Designing a minibinder against a DUF3158 family protein

The target is a DUF3158 family protein from Enterobacterales.

Target sequence: MNNDDNEESAARKSSLKGLLKAFKGKGELKALVQELREARIELQQRQPMLKQAVYELPGRNVPLILCSNPARSGVSYLRWRNLDNNRSGSVALQEAIQQPDASDELRDALMALEWRRQVLNTQLSVVIFMLRRIQPLTTRV

Starting binder: MYKEVDKLFKELVSILDSDEAKDLYKSFKEQVKKGKMNLKKEIIFLLKMMQVIPDVIEKKEEEN

Computed backbone of the complex, before any changes:
């Protein structure tokens, strides 16, 4: 186990474990909110990495990108967009996957990116939901 | 507000397709059914689910 891999993995798990321990104990709601804000930032920083991964896909018959679509919370979520026809979301992804000349390697890569997109968007949704429910409890007194 | 937490759980279980996520969701639903759910417990369940995600990601990356 080299230091960089262990440090990143441990920090990720440690941050999530820290959140749970802080909340279950006679915890500080302000500390939980701060850790959730840091998690939000970390998750948002993963968005450019996924967007870049689309440009590295095999083949050049894929006019897809991942766009950052802003939401009311002020956080952006990733969404597929087809640059040729401006279709968005699952329709845009399915059109690319269903092209008869798409290689199996491309289809596999697209499905893997879609899985990461879904995971990342849902992680953000959970963090935002928790912040919305908890943060008002800390801004009084 | 169990509906919003339930929706988030359903989405995560579907995406992760992992026994750990399914078991955690089952525990959540049992607590709701028993009438024992409150805000603190909702947050604890969501934090536990957030802990499952890195493990699932790591496992998928090892399969490659």
């Amino acid at each position: 186990m080299n230091n960089d891999d262990n440090e990143e993995s441990a920090a990720r798990k440690s941050s999530l474990k820290g959140l749970l321990k802080a909340f279950k104990g006679k915890g500080e709601l302000k500390a939980l909110v701060q850790e959730l804000r840091e998690a939000r930032i970390e998750l948002q920083q993963r968005q450019p990495m996924l967007k870049q991964a689309v440009y590295e896909l095999p083949g050049r018959n894929v006019p897809l990108i991942l766009c950052s679509n802003p939401a009311r919370s002020g956080v952006s979520y990733l969404r597929w967009r087809n640059l040729d026809n401006n279709r968005s979301g699952s329709v845009a992804l399915q059109e690319a996957i269903q092209q008869p000349d798409a290689s199996d390697e491309l289809r596999d890569a697209l499905m893997a990116l879609e899985w990461r997109r879904q995971v990342l968007n849902t992680q953000l949704s959970v963090v935002i939901f928790m912040l919305r429910r908890i943060q008002p409890l800390t801004t009084r007194v | 507000m169990y509906k919003e937490v339930d929706k988030l759980f359903k989405e995560l279980v579907s995406i992760l397709d992992s026994d750990e996520a399914k078991d955690l969701y089952k525990s959540f639903k049992e607590q709701v059914k028993k009438g024992k759910m409150n805000l603190k417990k909702e947050i604890i369940f969501l934090l536990k689910m957030m802990q499952v995600i890195p493990d699932v990601i790591e496992k998928k990356e090892e399969e490659n």

All structures and binding effects here are computational predictions, not experimental measurements.

Q: Is changing the binder's glutamate 4 to arginine and leucine 47 to methionine a predicted improvement or regression?

A: Neither; it performs on par and is not kept. Binder position 4, in the first helix, touches target Phe129 with either charge. In the third helix, Met47 keeps target Met130 but trades Leu19 and Leu20 for Leu16 and Leu32, suggesting that this greasy patch accepts either hydrophobic side chain.

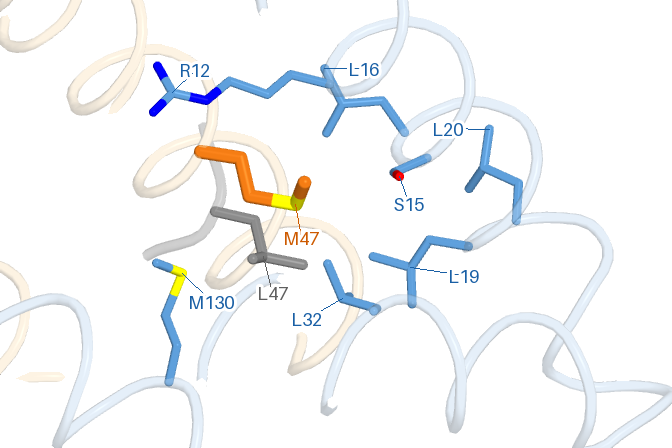
Leucine 47 to methionine, with the old side chain gray, the new one orange and target residues, including Leu16, Leu32 and Met130, blue. Each close-up shows one of several predicted models, with close polar atoms joined by dashes; the discussion ignores those that don't recur across predictions.

Q: Gain, loss or no change from leucine 16 to tyrosine with leucine 39 to asparagine?

A: A large predicted loss. Binder Leu16 only grazed target Trp115 and Val119; tyrosine presses against both, while Asn39 gives up target Arg133. The binder shifts, losing the hydrogen bond from its Ile15 backbone to Trp115. The bulky ring may be pushing it aside, though this pair cannot separate the causes.

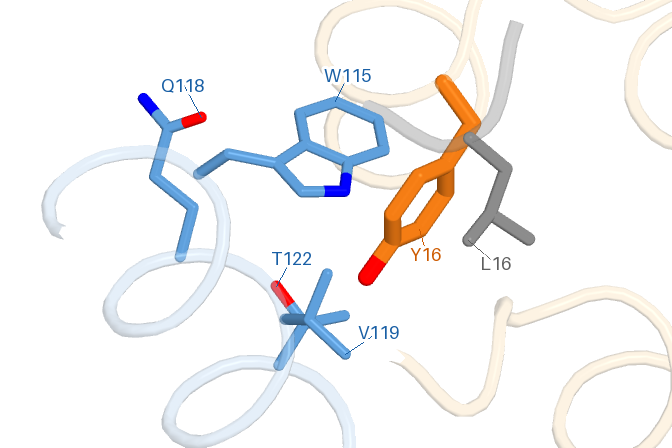
Leucine 16 to tyrosine, with target Trp115 and Val119.

Q: Does glutamate 20 to lysine with isoleucine 57 to valine strengthen or weaken the modelled complex?

A: Neither, so the starting design stays. Binder position 20, in the second helix, has no steady target contact with either charge. The binder's smaller Val57 still reaches target Trp115.

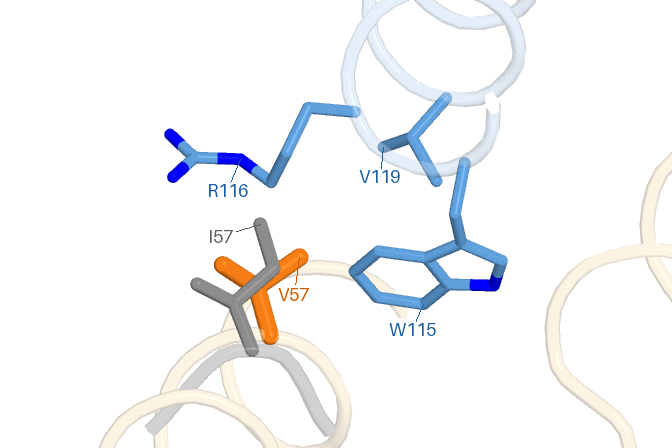
Isoleucine 57 to valine, with target Trp115, Arg116 and Val119.

Q: True or false: isoleucine 43 to leucine with isoleucine 53 to asparagine would cost some binding.

A: True, the predicted loss is large. Binder Leu43 keeps target Met130 and Ile134 and adds Phe23. Asn53, however, loses isoleucine's packing against target Gln123, and binder Lys60 leaves Trp115. The polar residue at 53 is the likelier cause.

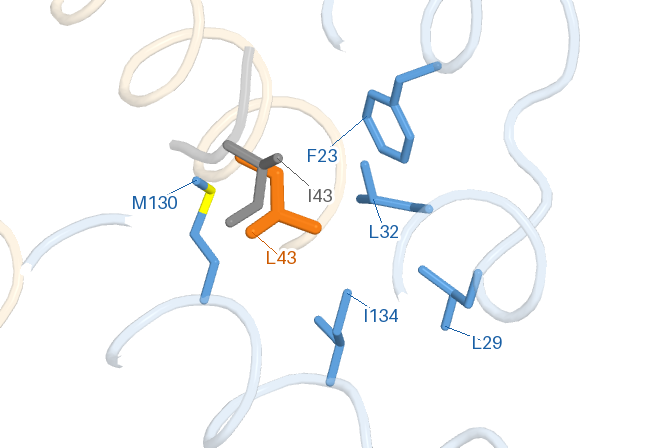
Isoleucine 43 to leucine, with target Phe23, Met130 and Ile134.

Q: Is aspartate 55 to proline with glutamate 61 to proline an improvement or a regression?

A: A predicted regression. Binder Asp55 hardly met target Lys13, but Glu61 formed a salt bridge with target Arg116. Neither proline holds a contact, and the binder shifts. Proline lacks the backbone hydrogen that helices need, so distortion of the third helix may compound the lost bridge.

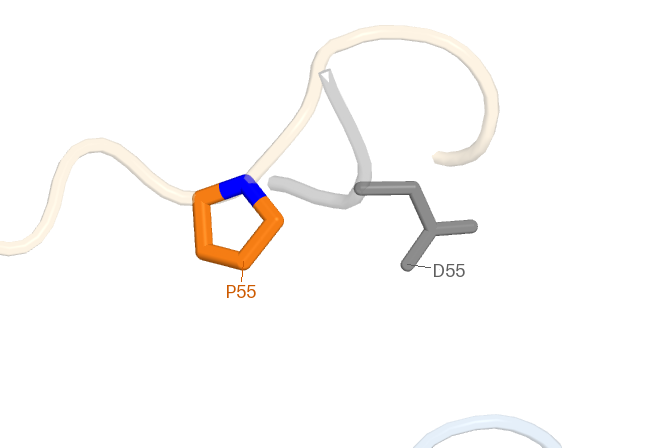
Aspartate 55 to proline, with the old binder overlaid on the new pose and no target residue near enough to draw.

Q: Gain, loss or no change from leucine 12 to methionine?

A: No predicted change, and leucine stays. In the binder's first helix, methionine keeps the contact with target Thr122 and also reaches Val126, to no evident benefit.

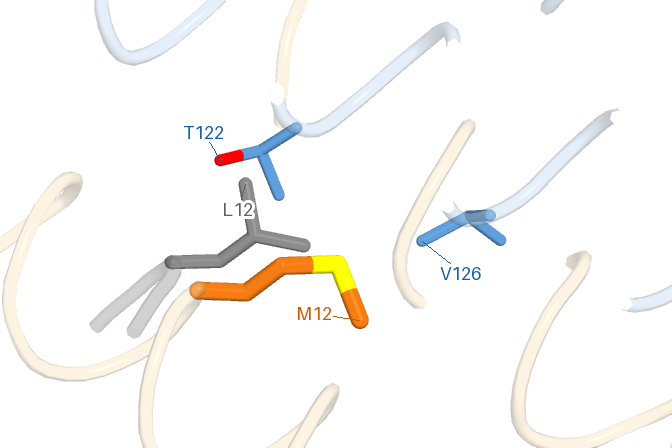
Leucine 12 to methionine, with target Thr122 and Val126.

Q: Does leucine 8 to alanine with lysine 40 to tyrosine strengthen or weaken the complex?

A: It weakens the modelled complex. Binder Leu8 lay against target Ser125, Val126 and Phe129, whereas alanine only brushes Val126. Tyr40 meets target Phe23 as lysine did, so the lost hydrophobic packing at 8 is the more plausible explanation.

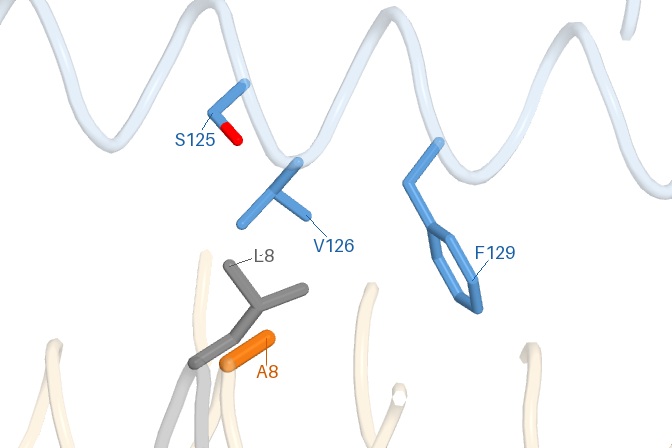
Leucine 8 to alanine, with target Ser125, Val126 and Phe129.

Q: True or false: glutamate 11 to arginine would cost some binding.

A: False; it gains predicted binding and becomes the best design so far. In the binder's first helix, glutamate scarcely reached target Thr122, while the longer arginine rests against it. Removing the negative charge may also help.

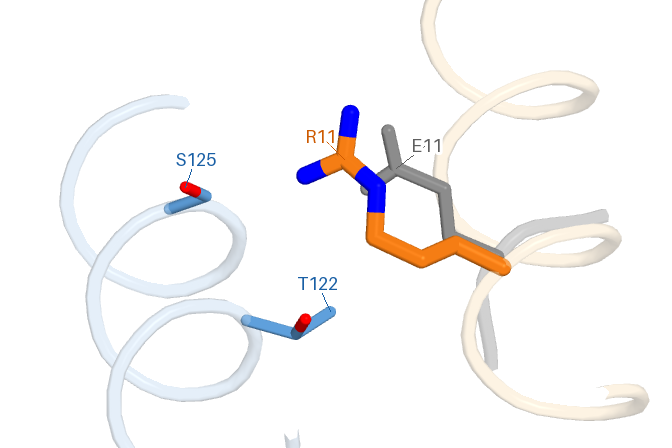
Glutamate 11 to arginine, with target Thr122 and Ser125.

Q: Is isoleucine 53 to glutamine an improvement or a regression over the best design so far?

A: A large predicted regression. Binder Ile53 rested on target Gln123; with glutamine, the complex has no reliable modelled arrangement. This lone change suggests that the position needs a hydrophobic side chain, even opposite a polar residue.

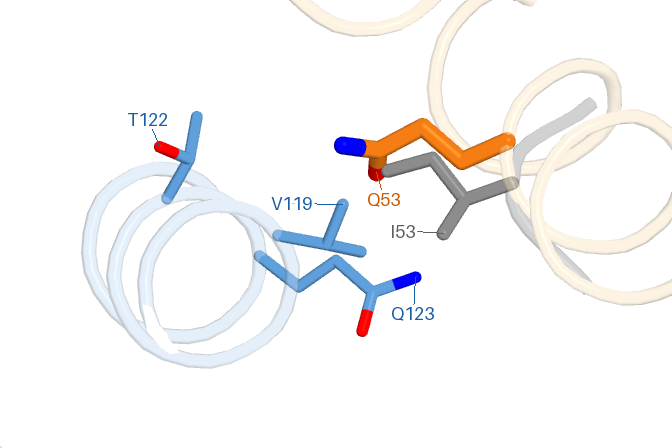
Isoleucine 53 to glutamine, with target Val119, Thr122 and Gln123.

Q: Gain, loss or no change from arginine 11 to glutamine with valine 56 to threonine?

A: No predicted change, so Arg11 and Val56 remain. Binder Gln11 only skims target Thr122, Thr56 leaves target Trp115, and the Glu61 bridge to target Arg116 disappears. Small gains elsewhere may compensate, or shedding glutamate at 11 may matter more than arginine's packing.

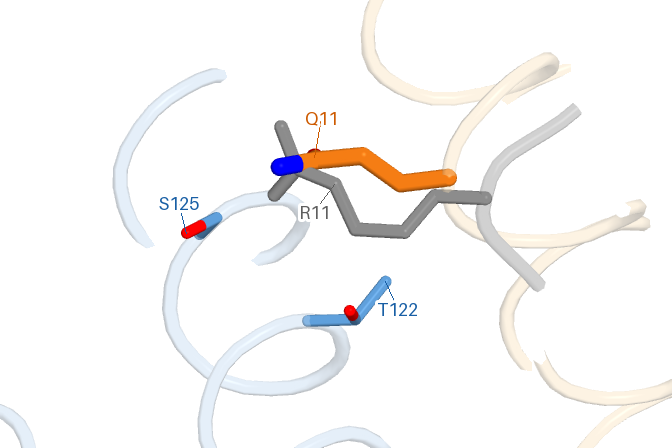
Arginine 11 to glutamine, with target Thr122 and Ser125.

Q: Does leucine 16 to histidine strengthen or weaken the modelled complex?

A: Neither, and it is set aside. Histidine gives up leucine's faint contact with target Trp115 and Val119. The binder shifts: its Ile15 and Ile57 stop packing against Trp115, while its Arg11 forms hydrogen bonds to target Thr122 and Ser125, perhaps balancing the loss.

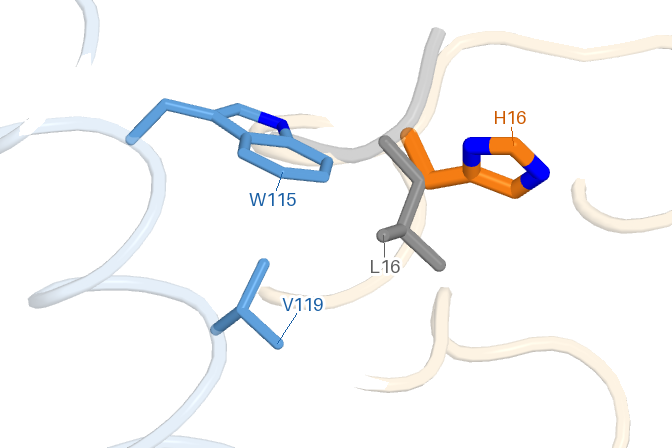
Leucine 16 to histidine, with target Trp115 and Val119.

Q: True or false: glutamate 4 to tryptophan with isoleucine 53 to serine would cost some binding.

A: True, much predicted binding is lost. Binder Trp4 touches target Phe129 as glutamate did. Ser53 exchanges packing on target Gln123 for a backbone hydrogen bond to target Lys17, and binder Val56, Ile57 and Lys60 all leave Trp115. As with asparagine and glutamine, a polar residue at 53 appears to unsettle the interface.

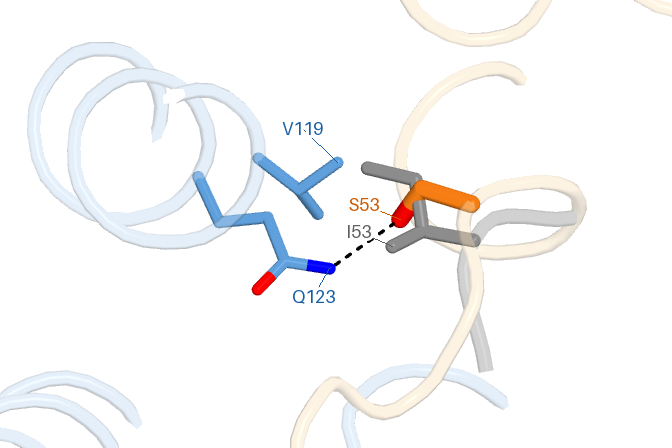
Isoleucine 53 to serine, with target Val119 and Gln123.

Q: Is isoleucine 15 to valine a predicted improvement or regression?

A: Neither; it performs on par and isoleucine stays. The binder's shorter valine keeps the backbone hydrogen bond to target Trp115 but packs against Gln118 and Val119 instead of Trp115 and Gln118. New hydrogen bonds from binder Arg11 may offset packing lost elsewhere.

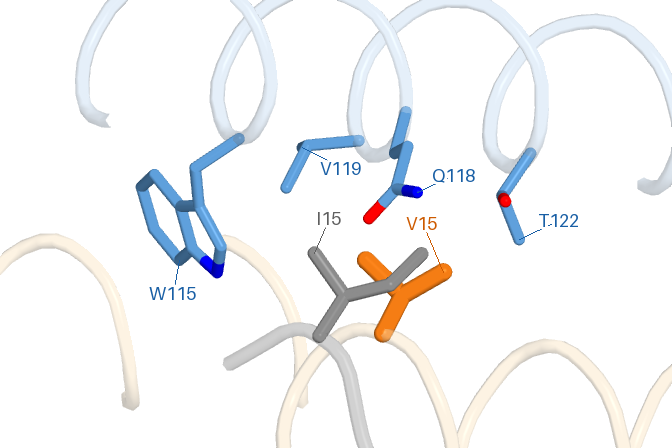
Isoleucine 15 to valine, with target Trp115, Gln118 and Val119.

Q: Gain, loss or no change from leucine 39 to asparagine alone?

A: No predicted change, and it is not adopted. Binder Asn39 keeps only a trace of leucine's contact with target Arg133, so that packing seems dispensable. This points to Tyr16 in the earlier paired loss, although that design lacked Arg11.

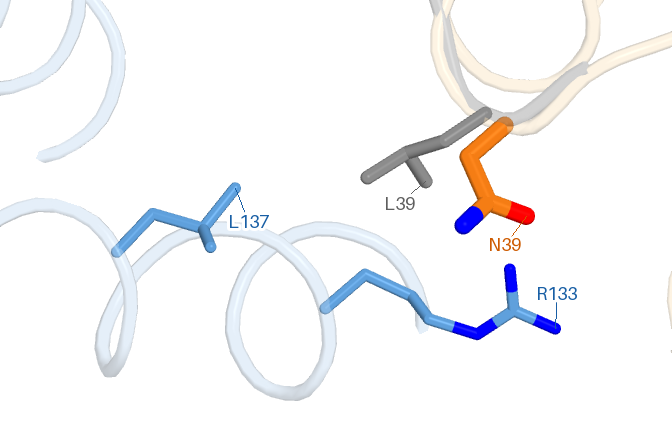
Leucine 39 to asparagine, with target Arg133 and Leu137.

Q: Does valine 5 to alanine with lysine 60 to arginine strengthen or weaken the complex?

A: It strengthens the modelled complex and becomes the best design so far. Binder Ala5 still touches target Phe129, which binder Glu42 now also reaches, and Arg60 keeps lysine's contact with target Trp115. Alanine favors helices and arginine can stack on aromatic rings, but neither change is tested alone.

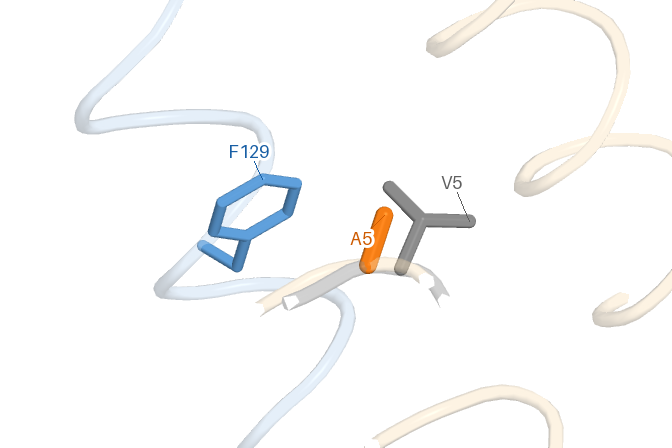
Valine 5 to alanine, with target Phe129.

Q: True or false: aspartate 19 to glutamate would cost some binding.

A: False; predicted binding is retained, though the change is not kept. Neither acidic side chain makes steady target contact from the binder's second helix.

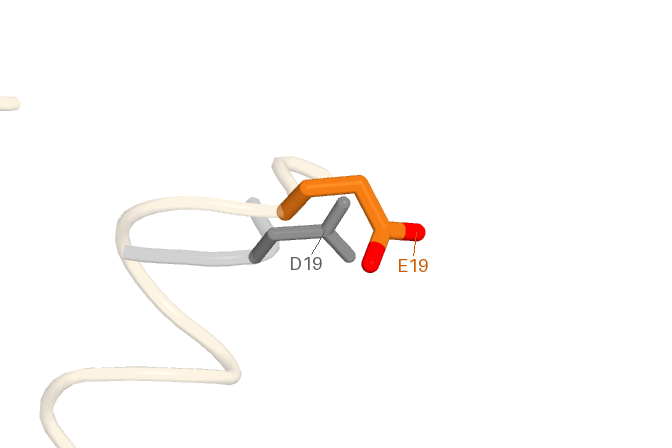
Aspartate 19 to glutamate, with no target residue near enough to draw.

Q: Which design is best overall?

A: The one combining valine 5 to alanine, glutamate 11 to arginine and lysine 60 to arginine. It is predicted to bind far better than the start, with a confidently modelled interface.

Final binder: MYKEADKLFKRLVSILDSDEAKDLYKSFKEQVKKGKMNLKKEIIFLLKMMQVIPDVIEKREEEN

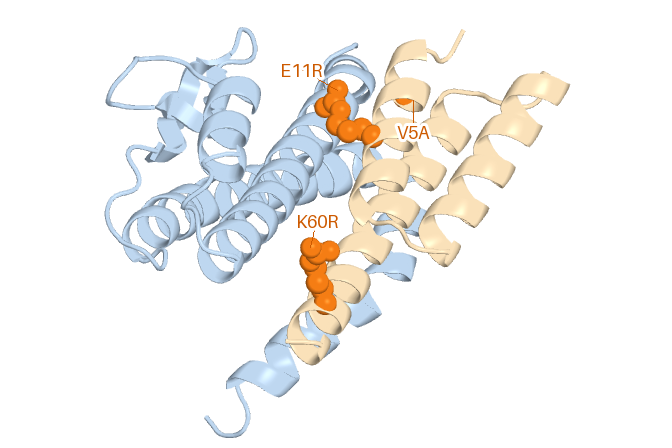
The final complex, with the target pale blue, the binder pale orange and the changed side chains as orange spheres.

Q: What does this target want from a binder?

A: The predictions favor hydrophobic packing from the binder's first and third helices. The clearest need is Ile53 against target Gln123, and probably a large nonpolar residue at binder position 8 against Val126 and Phe129. Binder positions 43, 46, 47 and 50 cover a largely greasy surface including target Leu20, Phe23, Val126 and Met130, while positions 15, 56, 57 and 60 surround target Trp115. Conservative swaps are tolerated at 12, 15, 47 and 57.

Around this core, the predictions favor arginine over glutamate at binder position 11, and Ala5 together with Arg60. The best design also pairs binder Glu4, Glu42 and Glu61 with target Arg132, Arg133 and Arg116, though these salt bridges are not shown to be essential. The predictions argue against polar residues at binder position 53 and, from paired changes only, against tyrosine at 16, alanine at 8 and prolines late in the third helix.